# Fitting a minibinder to a Streptomyces RPS1-domain protein

A phenylalanine sits on a loop of the target, offering its ring to a binder amid charged and polar neighbours. The target is a putative RNA-binding protein with an RPS1 domain, from Streptomyces.

Target sequence: MSEYSWPSENGRRPPTDGAAAWNATVRSLPVGTPVTGAVIGRQPFGAFLSVDGHPEAMGLARIDRMPRCLELPPVGRLVTGEVVWHAEHHHQVGIELREWAEHEDPLPGFAGRVGQVVAGTVTKIASIGCFVRIADCVEGLVPVGGGVADMADAVREGQDVSVRIVAVEVDAGRVHLSLEDICPAGS

The binder has 65 residues and three helices, and starts as: GEEEQEKIKSYALNMPEYFAQRGLSRKEIRKFFYTILYQRRYALSLPMRKKIEKEFEEKLDRIFQ

The two are predicted to dock like this:
């Protein structure tokens, strides 16, 4: 709940319902138009944006355009982007953030590296195992029982490890790892 | 916890019909779904994740049959 809010909860009114106002918005903000604005709301499906110079417009940066390793920007953050569609059902302007568009997803390149042993850094120890970053924006999971019976006793967050790439599920954003070696901390 | 997992499940499985009614494609809805699951990956047990994924794909198939 505190992670998400609607524009109205942040002092912003919903888009006008009038067809004339919407038609004017579409005319002034055609697909391809560069925009600037601020985050005025966050929902699991995206970030709502003000559009500078267009006070009646409501922008939406949808998470299906967001790199999986990024997070929605917080309310109040200044952003830049480009108009990519018009959502006629909600009178919203679809915006792809520049930060998102400039990001290259490295995960598909890892599908050809199954079987390789790579260096990684432990990012999170959870009940299901330990998560390991093996490249910028690529994080995998060493599941419980993947060579270590008690992860909390064997590794710490921030620790360097060697892991083998067991499988890559590109659509799900999952990398399955097994632990090959642990760099001992101060032993 | 278990309560957070149920919230994630409820949201992830209620969105496909909503977005399909708004004209989103199968591909767009799948991208939303897997992005949500990725963002919450630390909170989901493996059995729960598999259950949610199975239910999602079955629902998606029914919507777009």
């Amino acid at each position: 709940m505190s992670e998400y809010s609607w524009p109205s909860e942040n002092g912003r009114r919903p888009p006008t319902d009038g067809a004339a106002a919407w038609n004017a918005t579409v005319r002034s903000l055609p697909v391809g138009t560069p925009v600037t604005g601020a985050v005025i709301g966050r929902q699991p499906f995206g970030a709502f944006l003000s559009v500078d110079g267009h006070p009646e417009a409501m922008g939406l940066a949808r998470i299906d355009r967001m790199p999986r390793c990024l997070e929605l920007p917080p309310v109040g953050r200044l952003v830049t982007g480009e108009v990519v569609w018009h959502a006629e059902h909600h009178h919203q302007v679809g915006i792809e953030l520049r930060e998102w568009a400039e990001h290259e997803d490295p995960l598909p390149g890892f599908a050809g590296r199954v079987g390789q042993v790579v260096a990684g850094t432990v990012t999170k120890i959870a009940s299901i195992g330990c998560f390991v970053r093996i490249a910028d924006c690529v994080e995998g999971l060493v599941p419980v029982g993947g060579g270590v019976a008690d992860m909390a006793d064997a590794v710490r967050e921030g620790q360097d490890v060697s892991v083998r790439i067991v499988a890559v599920e590109v659509d799900a954003g999952r990398v399955h790892l097994s632990l090959e070696d642990i760099c001992p901390a101060g032993s | 916890g278990e309560e957070e997992q149920e919230k994630i499940k409820s949201y992830a499985l209620n969105m496909p019909e909503y977005f399909a009614q708004r004209g989103l494609s199968r591909k767009e809805i799948r991208k939303f779904f897997y992005t949500i699951l990725y963002q919450r990956r630390y909170a989901l047990s493996l059995p729960m994740r598999k259950k949610i994924e199975k239910e999602f794909e079955e629902k998606l198939d029914r919507i777009f049959q």

Each step makes one mutation in the parent sequence, meaning the best binder so far. All structures and outcomes here are computed predictions, plausible but unverified by experiment.

## Along the binder's second helix

Is Arg40Phe an upgrade? No, it is a predicted downgrade. The arginine forms a salt bridge with target Glu3 and a hydrogen bond with target Tyr4, whereas phenylalanine only rests against Tyr4. New contacts from binder Met15 and Gln39 apparently do not make up the difference, and the parent sequence stands.

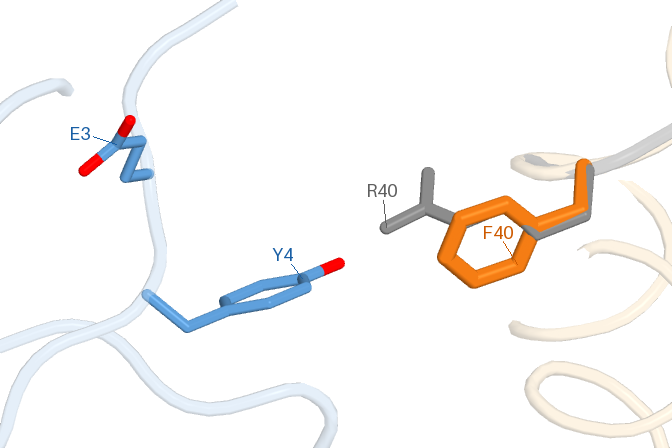
Arg40Phe beside target Glu3 and Tyr4, with the old side chain gray, the new one orange and target residues blue. Dashes in these pictures mark polar contacts in a single prediction; the discussion ignores those that don't recur across predictions.

What is the expected effect of Phe32Ile on binding? It is expected to enhance binding greatly. Phenylalanine touches target Phe45, Arg62, Ile63 and Asp64, while isoleucine keeps only Phe45 and Asp64. Binder Glu28 and Arg30 lose their salt bridges, though Glu28 also escapes the like charge of target Asp64. The ring may simply be too bulky here. Ile32 enters the parent sequence.

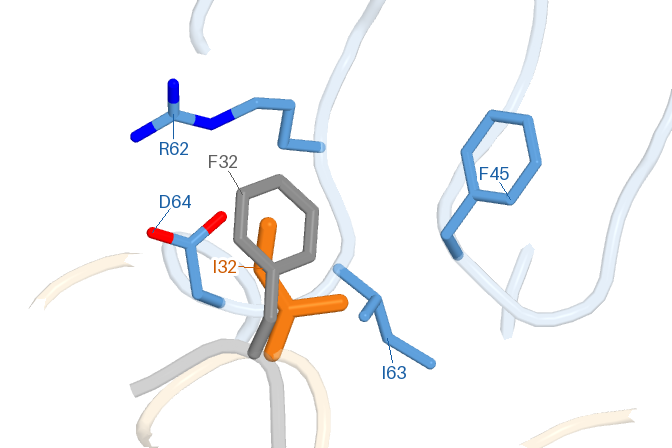
Phe32Ile among target Phe45, Arg62, Ile63 and Asp64.

What does Tyr34Phe do to the strength of the complex? Nothing notable, in the prediction. Without its hydroxyl, the ring still meets target Ala172 and adds Asp171. The salt bridges from binder Glu28 to target Arg62 and binder Arg30 to target Asp171 return, suggesting that they are worth little. Tyr34 stays.

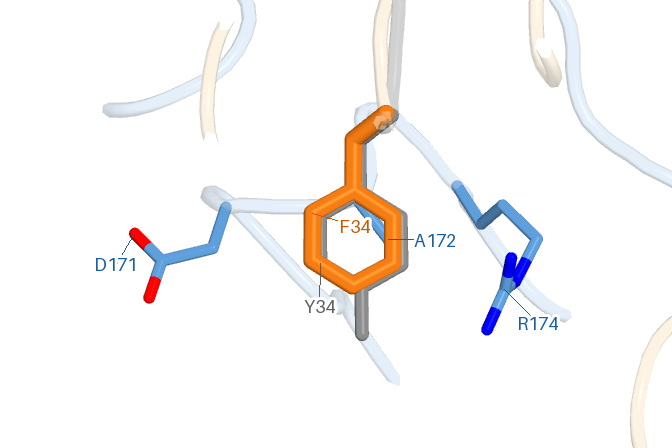
Tyr34Phe near target Asp171, Ala172 and Arg174.

Does Tyr42Gln make the association less stable? Yes, the modelled association becomes less stable. Both side chains lie against target Lys124 and Phe131, but only tyrosine reaches target Glu139 and hydrogen bonds to it. Losing that link probably explains the decline, which comes even though binder Glu28 regains its salt bridge. Tyr42 is kept.

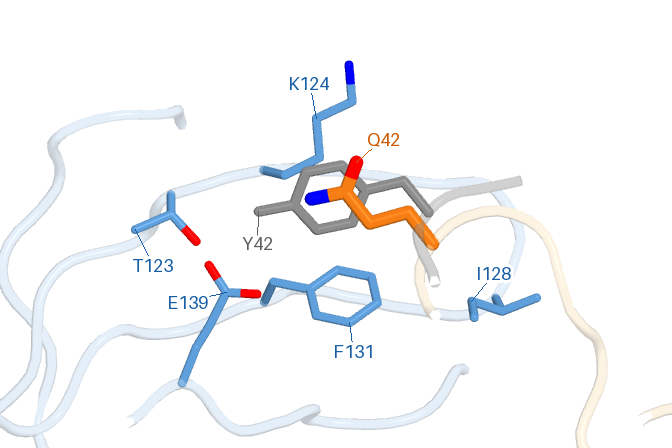
Tyr42Gln with target Lys124, Phe131 and Glu139.

Is Arg40Phe an upgrade on the parent sequence carrying Ile32? Yes, it is a predicted upgrade, and it is carried forward. The local exchange is as before: polar bonds to target Glu3 and Tyr4 give way to ring packing against Tyr4. This time binder Gln39 shifts from target Met66 to Ile63. The contacts do not clearly explain the reversal, but it shows that a mutation's value can depend on a residue two helical turns away.

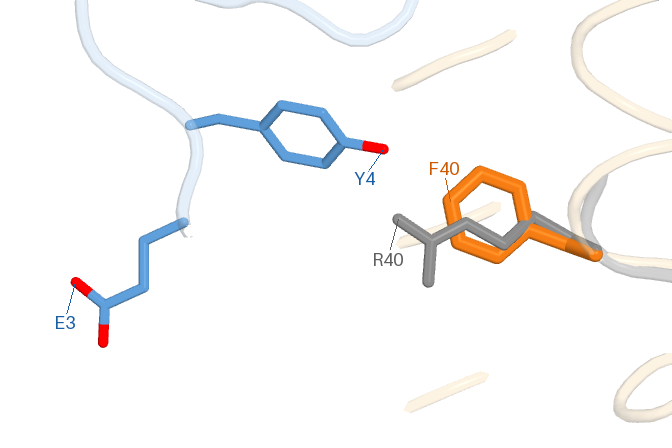
Arg40Phe in the Ile32 binder, beside target Glu3 and Tyr4.

How is Arg41His expected to affect binding? It is expected to diminish binding severely. Arginine lies against target Phe131 and forms a salt bridge with Glu139; with histidine, the binder cannot be placed reliably at all. A shorter, mostly uncharged side chain presumably cannot sustain that pairing. Arg41 remains.

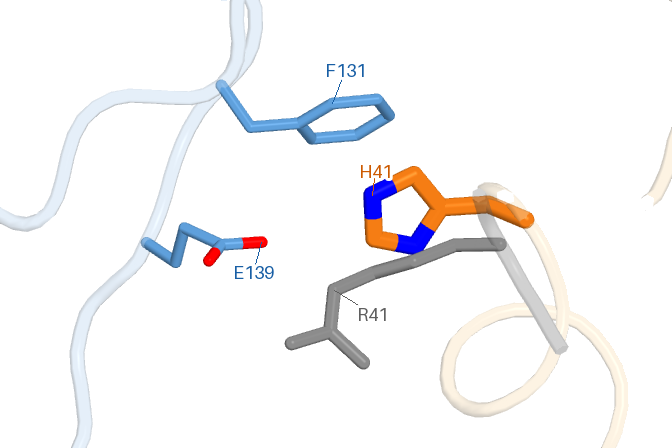
Arg41His laid onto the parent sequence's pose, near target Phe131 and Glu139.

## The first helix and its neighbour

What does Arg22Asp do to the strength of the complex? It is predicted to strengthen it. On the first helix, arginine touches target Trp85, Ala87 and His90 and hydrogen bonds to Gln92. Aspartate gives up Gln92 but hydrogen bonds to the backbone of target His89 and His90, and to the His90 side chain. Binder Tyr18 and Gln21 also gain contacts with this loop. A short carboxylate readily accepts hydrogen bonds from backbone amides, which likely explains the gain. Asp22 joins the parent sequence.

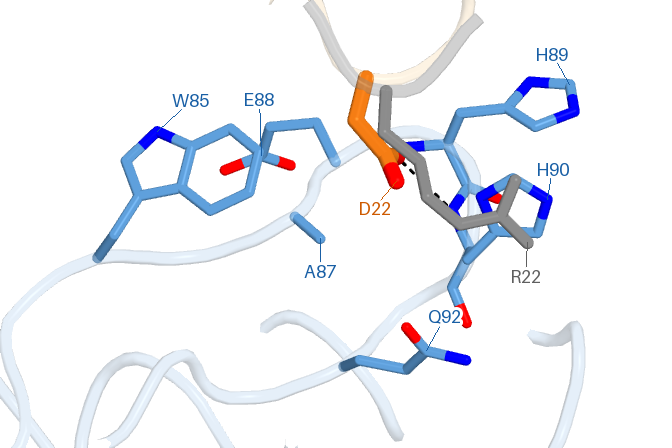
Arg22Asp by target Trp85, Ala87, His89, His90 and Gln92.

Does Tyr11Gln make the association less stable? No, computed stability is about the same. Earlier in the first helix, glutamine meets target Tyr4 and Pro44 just as tyrosine does, so a ring seems optional. Binder Asn14 gains a hydrogen bond to target Gln43, while binder Phe40 leaves Tyr4. The parent sequence keeps Tyr11.

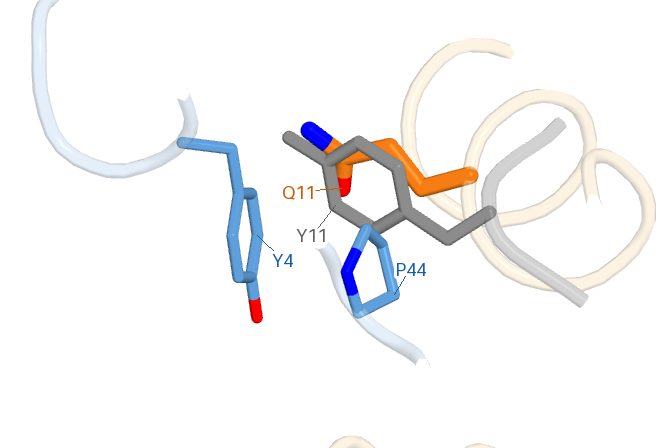
Tyr11Gln against target Tyr4 and Pro44.

Is Arg41Phe, back on the second helix, an upgrade? No, it is a large predicted downgrade, and is not kept. Phenylalanine holds neither target Phe131 nor Glu139 and finds no other lasting partner. Binder Tyr42 loses Glu139 too, and new contacts from binder Ile8 and Tyr11 do not rescue the design. Together with the histidine result, this suggests that the position needs arginine's reach and positive charge.

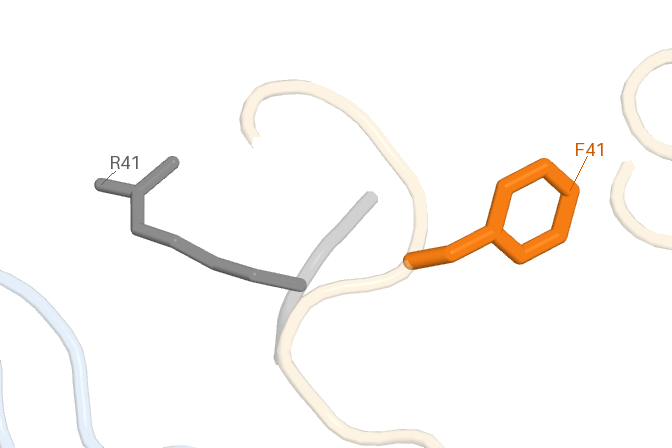
Arg41Phe with the old binder laid onto the new pose, where no target residue is close enough to draw.

## Facing target Asp64, Arg68 and Ala172

What effect on binding should we expect from Thr35Met? Essentially none is expected. This second-helix threonine touches only target Ile63, while the longer methionine also reaches Asp64, Met66 and Arg68. The cost of ordering a flexible side chain may cancel the extra contact. Thr35 stays.

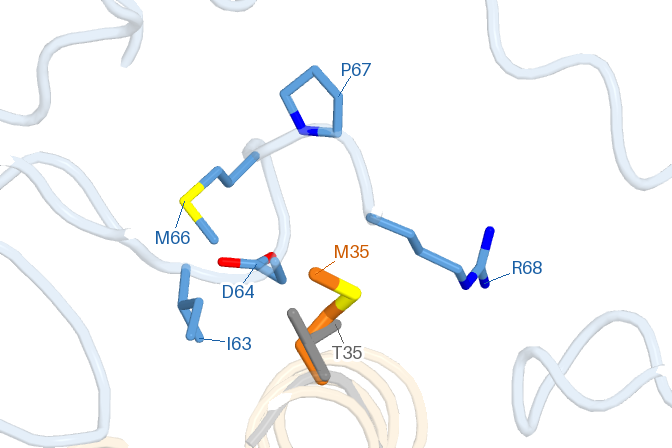
Thr35Met with target Ile63, Asp64, Met66 and Arg68.

What does Ile32Asn do to the strength of the complex? Nothing notable is predicted, so Ile32 remains. Asparagine keeps the contacts with target Phe45 and Asp64, adding hydrogen bonds to the backbone of the first and the side chain of the second. Binder Glu28 and Gln39 gain polar contacts too. Such bonds may only repay the cost of shedding water. Since both smaller residues serve here, size seems to matter more than polarity.

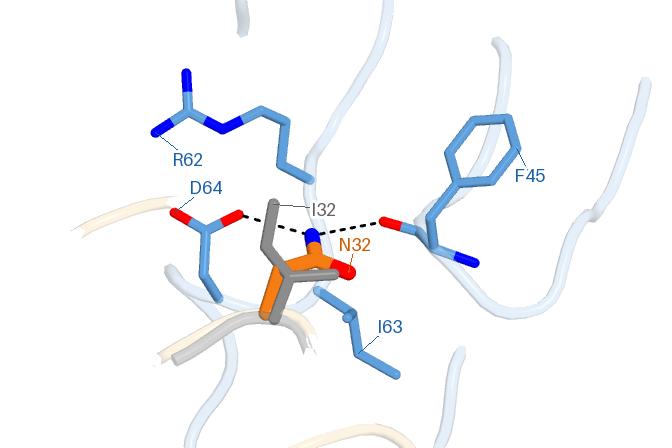
Ile32Asn among target Phe45, Arg62, Ile63 and Asp64.

Does Tyr34Phe make the association less stable now that the binder carries Phe40 and Asp22? No, predicted stability is again about the same. Either ring rests on target Ala172 and no other contact changes, so the hydroxyl appears dispensable. The parent sequence is unchanged.

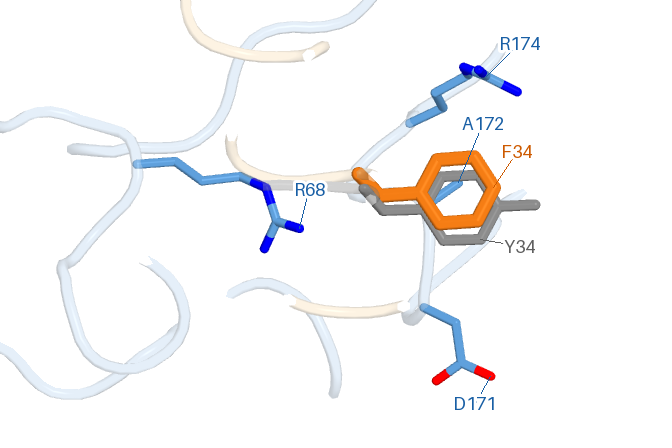
Tyr34Phe near target Arg68, Asp171, Ala172 and Arg174.

Is Tyr38Ile an upgrade? No, the prediction is more of a sidegrade. One turn further along the helix, isoleucine preserves tyrosine's contact with target Arg68 and adds Gly173, while binder Gln39 hydrogen bonds to the backbone of target Leu70. A branched hydrocarbon apparently fills this spot as well as a ring. Tyr38 is retained.

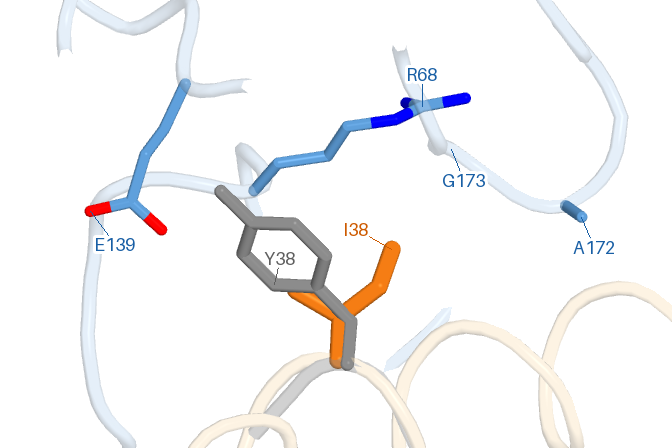
Tyr38Ile beside target Arg68, Glu139, Ala172 and Gly173.

## Around the binder's first loop and its flanking helices

What is Leu24Glu expected to do to binding? It is expected to have no real effect. This loop leucine lies against target Arg62 and Trp85, and glutamate replaces that packing with a salt bridge to Arg62. Binder Met15, Gln21 and Asp22 lose some packing while Ile32 gains some, so the exchange plausibly evens out. Leu24 stays.

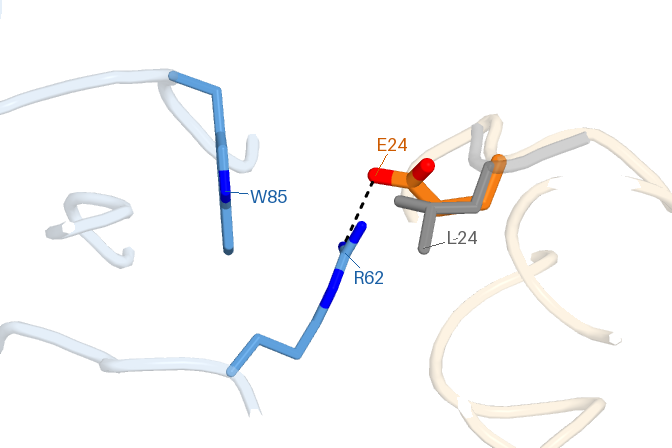
Leu24Glu with target Arg62 and Trp85.

What does Gln21Glu do to the strength of the complex? Its computed strength hardly changes. Near the end of the first helix, both side chains touch target His89 and His90, and the hydrogen bond moves from His89 to His90. That looks like an even trade, and Gln21 is kept.

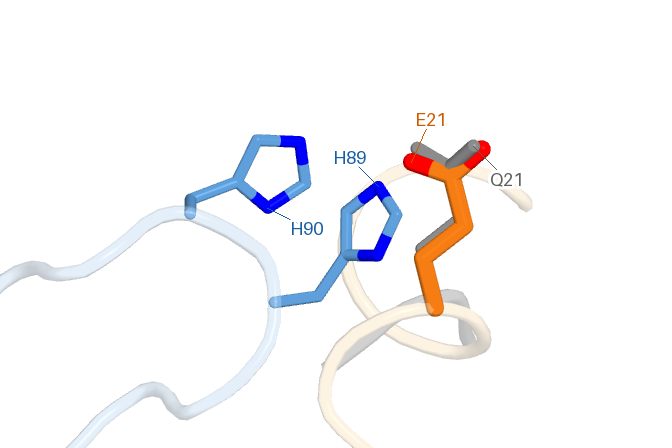
Gln21Glu next to target His89 and His90.

Does Tyr34Arg make the association less stable? No, modelled stability is about the same. The second helix exchanges tyrosine's contact with target Ala172 for an arginine that lies against target Asp171 and hydrogen bonds to its backbone. As with phenylalanine, the position seems tolerant of the change. Tyr34 remains.

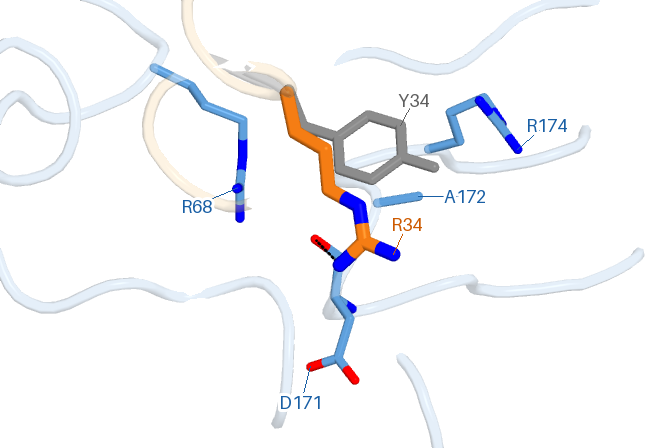
Tyr34Arg near target Arg68, Asp171, Ala172 and Arg174.

## The whole interface

The best design combines Arg22Asp, Phe32Ile and Arg40Phe. It has a confidently modelled interface and is predicted to bind far better than the start.

Its sequence is: GEEEQEKIKSYALNMPEYFAQDGLSRKEIRKIFYTILYQFRYALSLPMRKKIEKEFEEKLDRIFQ

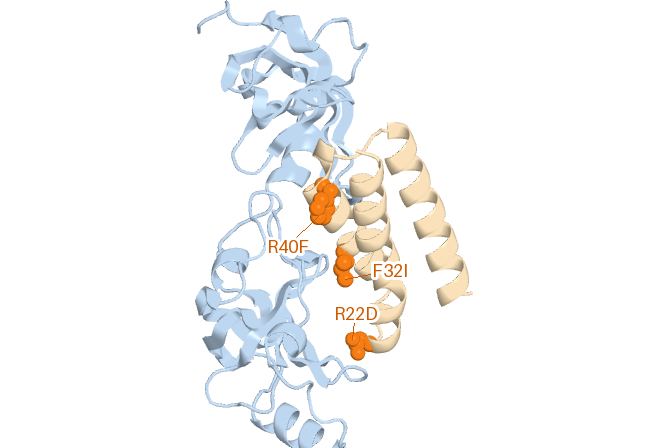
The final complex, with the target pale blue, the binder pale orange and side chains that differ from the start as orange spheres.

What does this target want from a binder? The predictions favor Arg41 and Tyr42 together against target Phe131 and Glu139, one supplying a salt bridge and the other a hydrogen bond. They favor a compact side chain at binder position 32, isoleucine or asparagine, beside target Phe45 and Asp64, and aspartate at position 22 to engage the target's His89 and His90 loop. Phenylalanine at position 40, against target Tyr4, is favored when the binder carries Ile32, but not when it carries Phe32.

Binder positions 11, 21, 24, 34, 35 and 38 accept the alternatives tried with little predicted change, even when these add contacts. The choices the predictions disfavor are a bulky phenylalanine at 32, a glutamine at 42 that misses target Glu139, and especially histidine or phenylalanine in place of the long, positive side chain at 41.